# Editing a nanobody against a MoaD/ThiS family protein

Target, a MoaD/ThiS family protein from Hadesarchaea archaeon: MQITVKLSGGLEKIAGTREIKVTISEGETVDTIFLKLSRRYPRMVESLFDPITGEIAGKYEVLLNGRHLREGLYTKLKNRDELLLTPKEEPPATG

Starting nanobody: EVQLVESGGGLVQTGGSLRLSCTASGSSFNFILSGWYRQVPGTQYELVAGITGSSGTSYEDSVKGRFTISRDNAKNTLYLQMNSLKPEDTGMYYCAGFFRGEVRTSWGQGTQVTVSS

Predicted structure:
């Protein structure tokens, strides 16, 4: 199976590409994709997580096929799924 | 600063087993991402088996069902149990971890696995 990871918000400049194809096995989840990316794209993966909390940093979010994750990073992936790693929008109160 | 030390590599016959160990020092065993990587012929390392801080696991297809990654937090140790070994499993195996409190992934020096026919 294969999925596509799309990068935005500066992650594409760190990685040197806007799009990465990742081969996955049945039963893999969103968080396990970052294990596969860690060697080839270490700085991009390292910038995505908050080093204190271990969660996706408050400046980024992960969308699956354009939608928010139902089960967070444990959401299971299917063939031809698309993940978008994108900055969170600023809160409306700040303009 | 987290330092990783691998052990358990060696020479084994086809069909044999090895257990690799990776012990972390310098901080608690509190990783965000961790795993075992091996050098793929050519230009890059590939993930052999990985485990997330929430215990999600991922395996390369060629080792699935034969290799098992696990952790022992009390010993600050990550294990790779390798069963039914094949000559194509031969290579240098590296432990890696991205730990809470660190800004970079830590890598071990590697341990050699050689599978004879």
């Amino acid at each position: 199976m294969q999925i596509t990871v799309k990068l935005s918000g500066g992650l594409e400049k760190i990685a040197g590409t806007r799009e990465i194809k990742v081969t996955i096995s049945e039963g893999e989840t969103v968080d396990t994709i970052f294990l596969k990316l860690s060697r080839r794209y270490p700085r991009m993966v390292e910038s995505l997580f908050d080093p204190i909390t271990g969660e996706i940093a408050g400046k980024y979010e992960v969308l699956l096929n354009g939608r928010h994750l139902r089960e967070g990073l444990y959401t299971k992936l299917k063939n031809r799924d698309e993940l978008l790693l994108t900055p969170k929008e600023e809160p409306p109160a700040t303009g | 600063e987290v330092q990783l030390v691998e052990s358990g590599g060696g020479l084994v016959q086809t069909g044999g087993s090895l257990r690799l160990s990776c012990t972390a020092s310098g901080s608690s065993f509190n990783f965000i991402l961790s795993g075992w990587y091996r050098q793929v012929p050519g230009t890059q390392y590939e993930l052999v088996a990985g485990i997330t801080g929430s215990s999600g696991t991922s395996y390369e297809d060629s080792v699935k069902g034969r290799f098992t990654i696990s952790r022992d937090n009390a010993k600050n140790t990550l294990y790779l149990q390798m069963n039914s070994l094949k000559p194509e499993d031969t290579g240098m195996y590296y432990c890696a971890g991205f730990f809470r409190g660190e800004v970079r992934t830590s890598w071990g020096q590697g341990t050699q696995v050689t599978v004879s026919s």

The site centers on a helical stretch of the target from D31 to E46, flanked by loops bearing S25 to T29 and F49 to G54. The binder's CDR2 meets the acidic E28 and D31, CDR1 covers the hydrophobic F34, L35 and F49, and CDR3 reaches E46 and P51. Its framework lies against L35, K36 and R39. Numbering is sequential along each chain.

All structures and binding changes here are computed, not measured. Each candidate is made from, and compared with, the baseline, meaning the best design so far.

## S34V/S58H/G101I

Q: How does S34V/S58H/G101I fare against the target compared with the baseline?

A: It is predicted to fare far worse. In the baseline, binder S58 hydrogen-bonds to target E28, and binder G101 makes a backbone hydrogen bond with target P51. Larger side chains may disturb both, but the candidate cannot be reliably placed on the target.

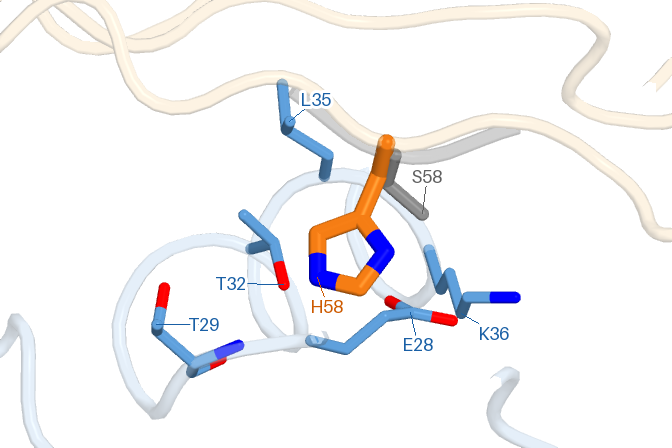
S58H overlaid on the baseline pose near target E28 and T32, with the old side chain gray, the new one orange and target residues blue. The close-ups each come from a single predicted structure, whose polar contacts are dashed; a bond that most other predictions lack is treated as absent in the text.

## Y59W/F98S

Q: How does Y59W/F98S change binding?

A: It sharply erodes predicted binding, leaving no dependable pose. Binder Y59 only grazes target S25, whereas binder F98 rests against target E46. Serine may be too small to replace that packing, though the tryptophan could also contribute.

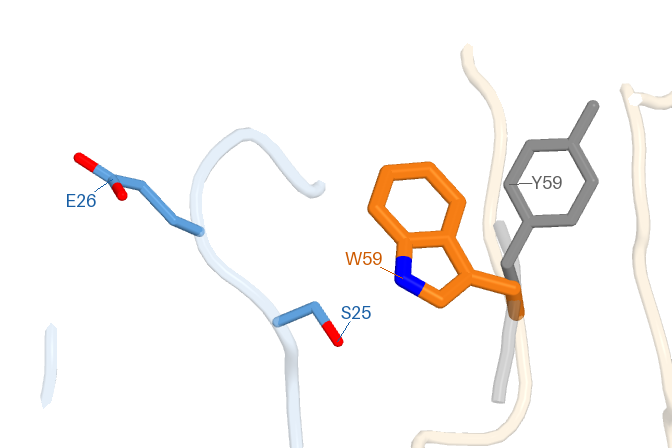
Y59W beside target S25 and E26.

## G50R/S54D/T57M

Q: How does G50R/S54D/T57M stack up against the baseline?

A: Far behind it in predicted binding, with its placement uncertain. Binder S54 hydrogen-bonds to target D31 and Y74, so aspartate would bring two negative charges together. Arginine may also crowd the space between binder G50 and target L35.

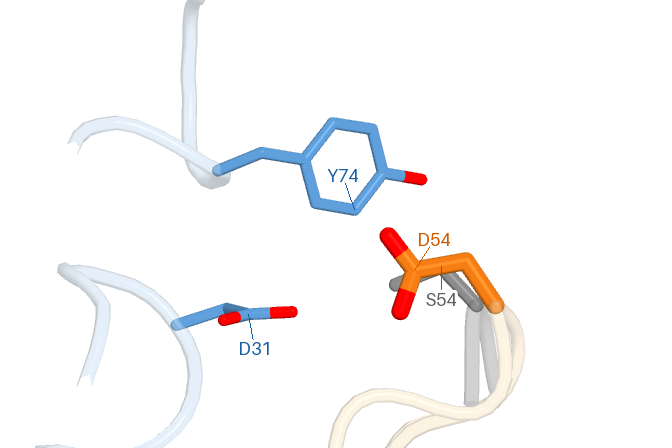
S54D overlaid on the baseline pose, with target D31 and Y74.

## G56R/S58D/F98M/T105S

Q: Is G56R/S58D/F98M/T105S expected to keep, gain or lose binding?

A: It is expected to lose a great deal. Aspartate at binder position 58 would face the acidic target E28, plausibly turning a hydrogen bond into repulsion. With four edits and no trustworthy pose, the cause stays open.

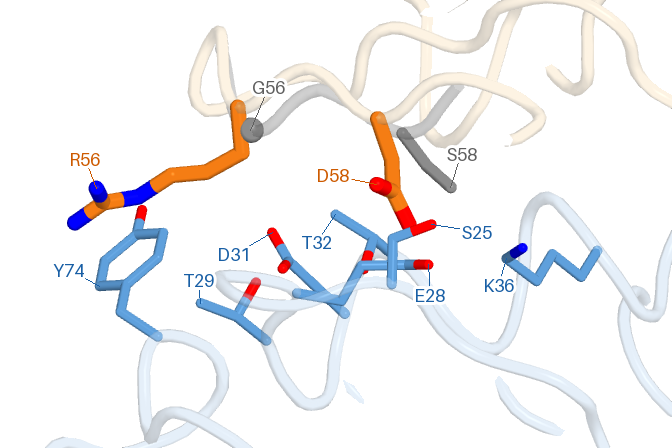
S58D and G56R overlaid on the baseline pose, near target E28, D31 and T32.

## S58I/E102Y

Q: Is S58I/E102Y an improvement or a regression?

A: A large predicted regression, with no clear binding arrangement. Isoleucine lacks the hydroxyl that binder S58 offers target E28. Binder E102 only brushes target P51, making position 58 the likelier cause.

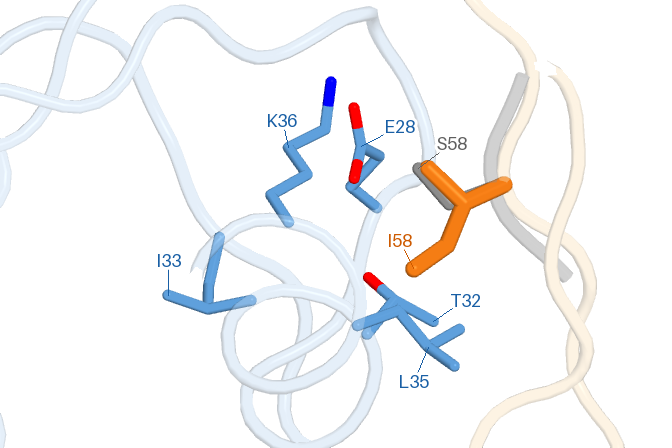
S58I overlaid on the baseline pose, near target E28, T32 and L35.

## I32K/L33V/G56P

Q: How does I32K/L33V/G56P fare compared with the baseline?

A: It is predicted to fare far worse. Binder I32 and L33 both lie on target F49, and L33 also reaches target F34 and L35. Adding a charge and shortening the leucine could spoil this hydrophobic cover, while proline may distort CDR2. No reliable pose is available to check either idea.

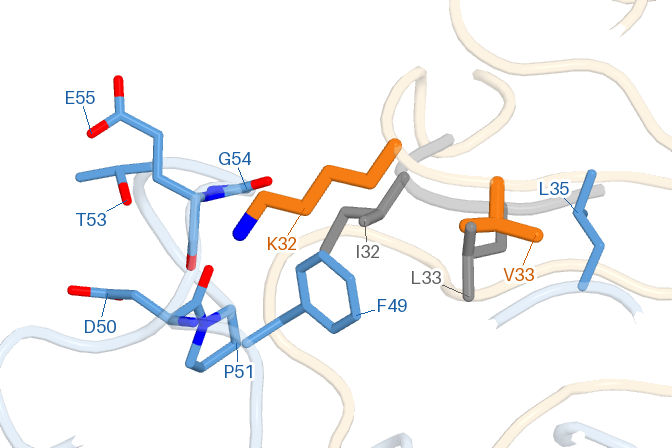
L33V and I32K overlaid on the baseline pose, near target L35, F49 and G54.

## I32R/S58E/G101L

Q: What does I32R/S58E/G101L do to binding?

A: It erodes predicted binding, and its contacts are uncertain. Judging from the baseline, arginine puts a charge by the nonpolar target F49, glutamate confronts target E28, and leucine replaces a flexible glycine bonded to target P51. Any of these could hurt.

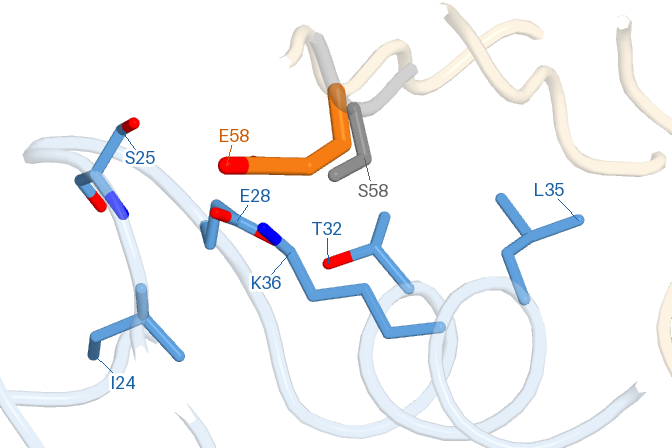
S58E overlaid on the baseline pose, near target E28, T32 and K36.

## S34A/S58V/F98L/E102S

Q: Where does S34A/S58V/F98L/E102S stand against the baseline?

A: Roughly level in predicted binding, so the starting design remains the baseline. Binder V58 gives up the hydrogen bond to target E28 but nestles against E28 and T32. Binder L98 keeps contact with target E46 and adds F49, while binder R104 also comes to rest on E46. Gains and losses may cancel.

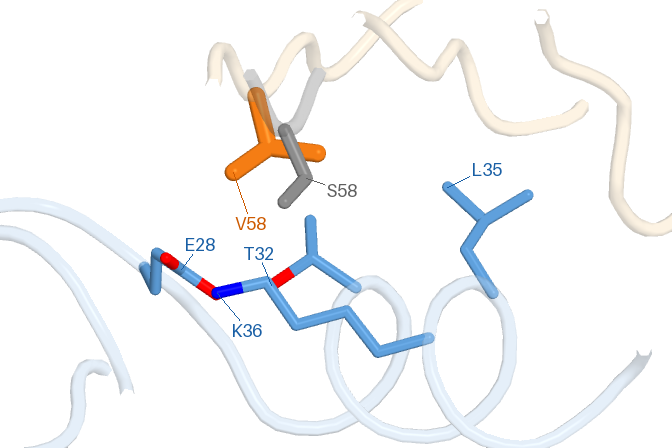
S58V with target E28, T32, L35 and K36.

## T52I/R100G

Q: Should T52I/R100G keep, gain or lose binding?

A: A heavy loss is expected, and no credible pose emerges. Binder T52 hydrogen-bonds to target D31 while touching L35, and isoleucine cannot supply that bond. Binder R100 only skims the target's P51 to G54 loop, though glycine could loosen CDR3.

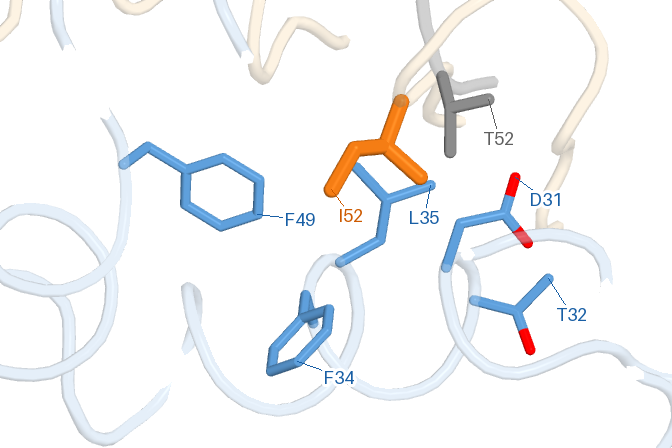
T52I with target D31, T32 and L35.

## I32N/R100T

Q: Does I32N/R100T mark an improvement or a regression?

A: A large predicted regression, without a dependable pose. Binder I32 sits against target F49 and G54. Like the lysine and arginine tried earlier, asparagine is polar, suggesting that this spot prefers a hydrophobic side chain, although none of these edits is tested alone.

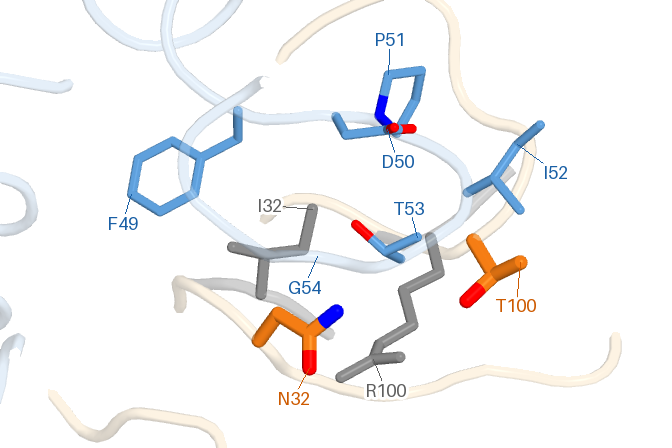
I32N and R100T overlaid on the baseline pose, along target F49 to G54.

## S34A/G56S/F98L

Q: How does S34A/G56S/F98L fare compared with the baseline?

A: It is predicted to fare better and becomes the baseline. Binder G56 scarcely meets target T32, but serine adds hydrogen bonds to target T29 and D31, a good use of a small hydroxyl beside an acid. Binder L98 again reaches target F49 as well as E46, and binder A34 stays in slight contact with target L35.

S34A and F98L also appear in the level candidate, so the difference may come from adding S56, keeping S58 and E102, or both.

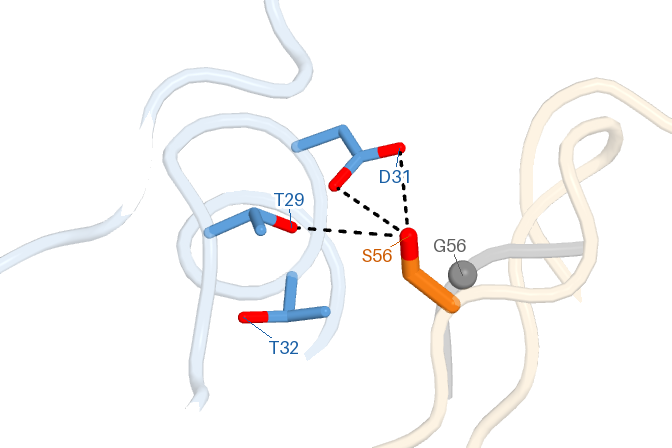
G56S with target T29, D31 and T32.

## S54G/T105N

Q: How does S54G/T105N change binding?

A: It boosts predicted binding, and both edits carry forward. Binder N105 preserves threonine's backbone and side-chain hydrogen bonds to target E46 and adds packing against it. Glycine at binder position 54 gives up a bond to target D31 and most contact with Y74. That loss may be affordable because binder T52 and S56 also engage D31, but the contacts do not settle which edit helps.

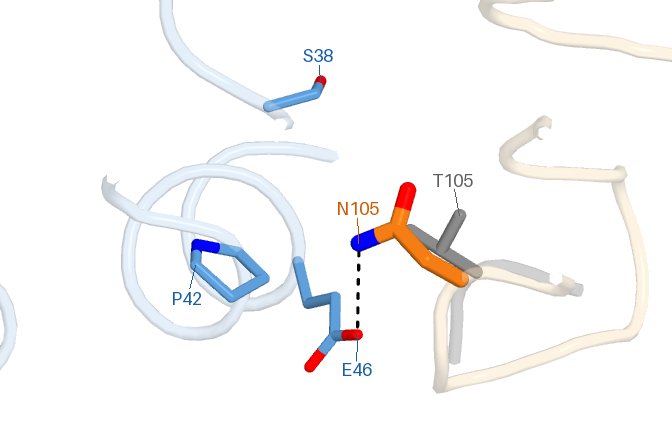
T105N with target S38, P42 and E46.

## S58V/V103T/R104E/N105T

Q: How does S58V/V103T/R104E/N105T stack up against the baseline?

A: Behind it in predicted binding. Binder V58 trades the hydrogen bond to target E28 for wider packing, and binder T103 settles against target P51. Binder positions 104 and 105 both lose packing against target E46, which may also repel the new glutamate. Elsewhere, binder Y37 shifts its hydrogen bond from the target's L35 backbone to S38, and binder T52 no longer rests on target T32.

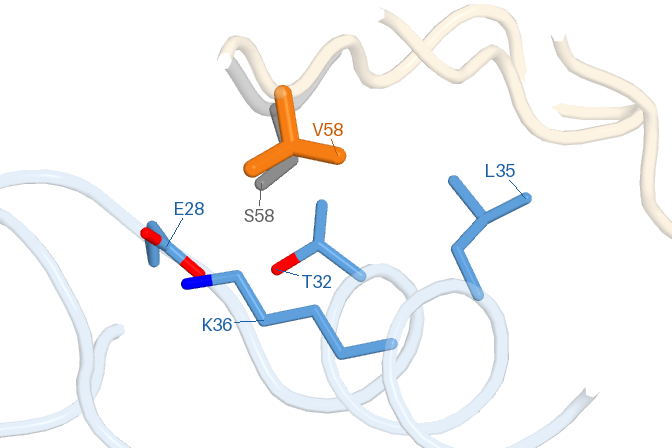
S58V with target E28, T32, L35 and K36.

## T52H/L98D

Q: Is T52H/L98D expected to keep, gain or lose binding?

A: It is expected to lose heavily and cannot be placed with confidence. Histidine may be too bulky where binder T52 fits against target D31, T32 and L35. Aspartate at binder position 98 would put a negative charge beside target E46 and remove hydrophobic contact with F49.

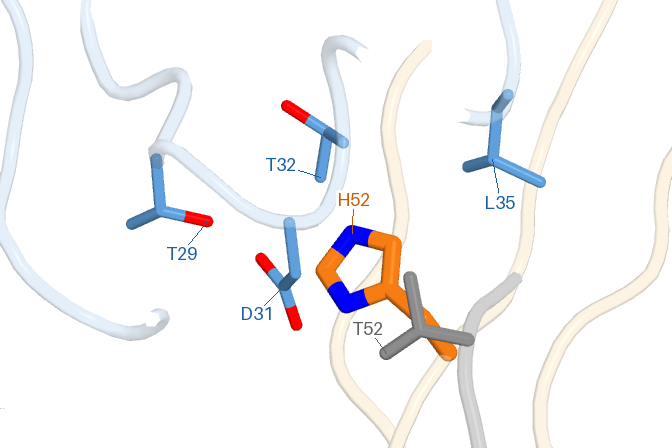
T52H overlaid on the baseline pose, near target D31, T32 and L35.

## S58V/V103T

Q: In terms of binding, is S58V/V103T an improvement or a regression?

A: A predicted regression. Binder V58 lies against target E28, T32 and L35, and binder T103 meets target P51 more fully than valine does. The extra packing apparently fails to repay the lost hydrogen bond to E28, even with binder R104 and N105 intact.

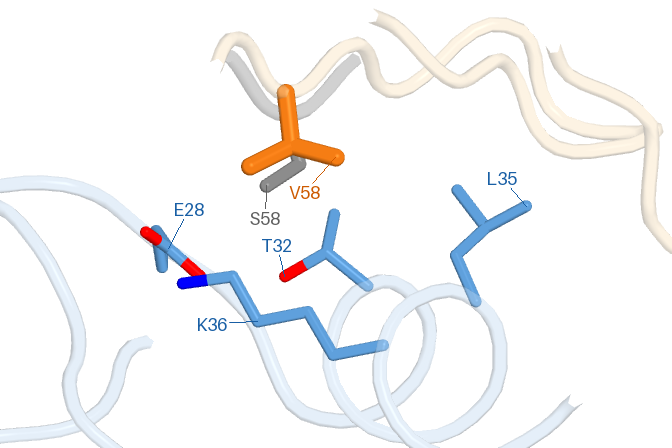
S58V among target E28, T32, L35 and K36.

## A34V/S56L/S58T

Q: How does A34V/S56L/S58T fare compared with the baseline?

A: It is predicted to fare far worse, with no reliable pose. Leucine removes the hydroxyl linking binder S56 to target D31. Threonine keeps a hydroxyl at binder position 58 but adds a branch, as does valine at 34. Crowding near target T32 and L35 is one possible explanation.

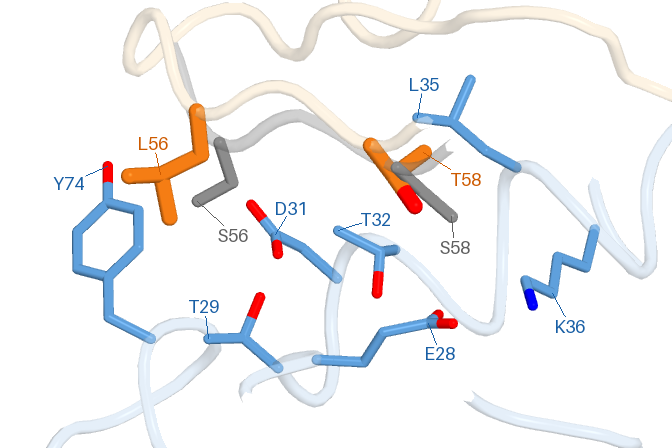
S58T and S56L with target E28, T29, D31 and T32.

## R100K/E102Y/V103T/N105S

Q: What does R100K/E102Y/V103T/N105S do to binding?

A: It boosts predicted binding, and all four edits are kept. Binder T103 gains packing against target P51, which binder Y102 only brushes. Binder K100 stays against target T53 and G54 but loses arginine's hydrogen bond to the T53 backbone. Binder S105 retains the hydrogen bonds to target E46 with less packing.

These contacts do not clearly explain the gain. Binder Y102, T103 and S105 each appear in earlier losing candidates, a reminder that a group's result is no verdict on each member.

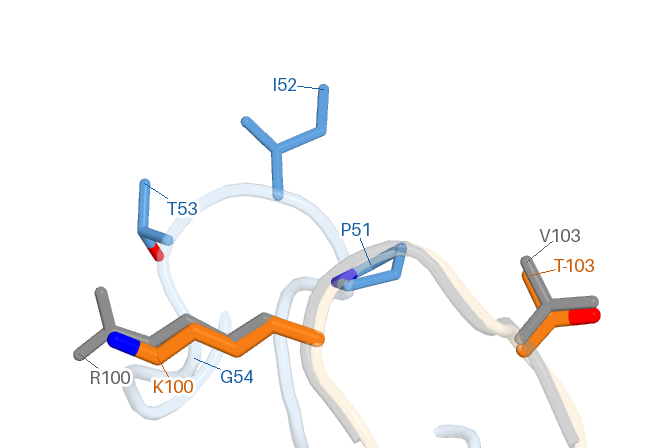
R100K and V103T with target P51, I52, T53 and G54.

## S34A/S54G/G56S/F98L/R100K/E102Y/V103T/T105S

Together, the retained edits give the best design overall: EVQLVESGGGLVQTGGSLRLSCTASGSSFNFILAGWYRQVPGTQYELVAGITGGSSTSYEDSVKGRFTISRDNAKNTLYLQMNSLKPEDTGMYYCAGLFKGYTRSSWGQGTQVTVSS

Its predicted binding is far better than that of the starting design, and its modelled interface is moderately confident.

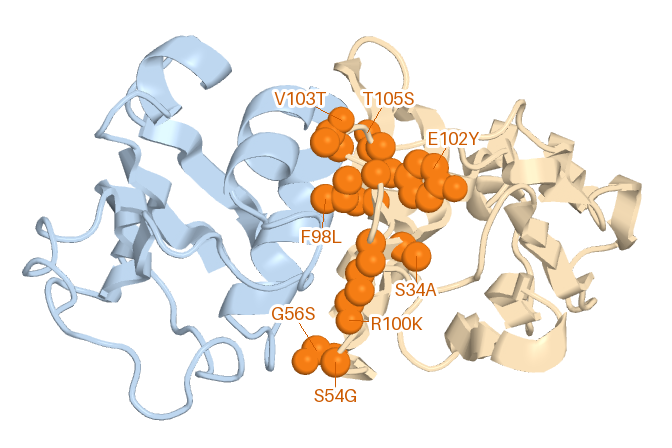
The whole final complex, with the target pale blue, the binder pale orange and side chains that differ from the start as orange spheres.

## What this target wants from a binder

At target E28 and D31, the predictions favor small hydroxyl side chains: binder T52 and S56 for D31, and S58 for E28. Candidates with bulky or acidic replacements at these positions all fall behind, and valine at 58 at best breaks even. Binder position 54 can do without its hydroxyl.

Over target F34, L35 and F49, they favor hydrophobic side chains: binder I32, L33 and L98, with a small residue at binder position 34. At target E46, they favor a hydrogen-bonding side chain at binder position 105, where threonine, asparagine and serine all serve. Binder R104 adds a salt bridge to E46 in the final model, though it also lies near the like-charged target R43.

Along the target's P51 to G54 loop, the favored design keeps the backbone bond from binder G101, with K100 and T103 packing alongside. The binder's framework contributes through Y37, Q44, Y45, L47, D61, K64 and W107, none of which is varied.

The predictions argue against acids facing target E28, D31 or E46, polar residues over F49, and added bulk at binder positions 52, 56, 58 and 101. Because every candidate combines edits, each of these preferences remains an inference.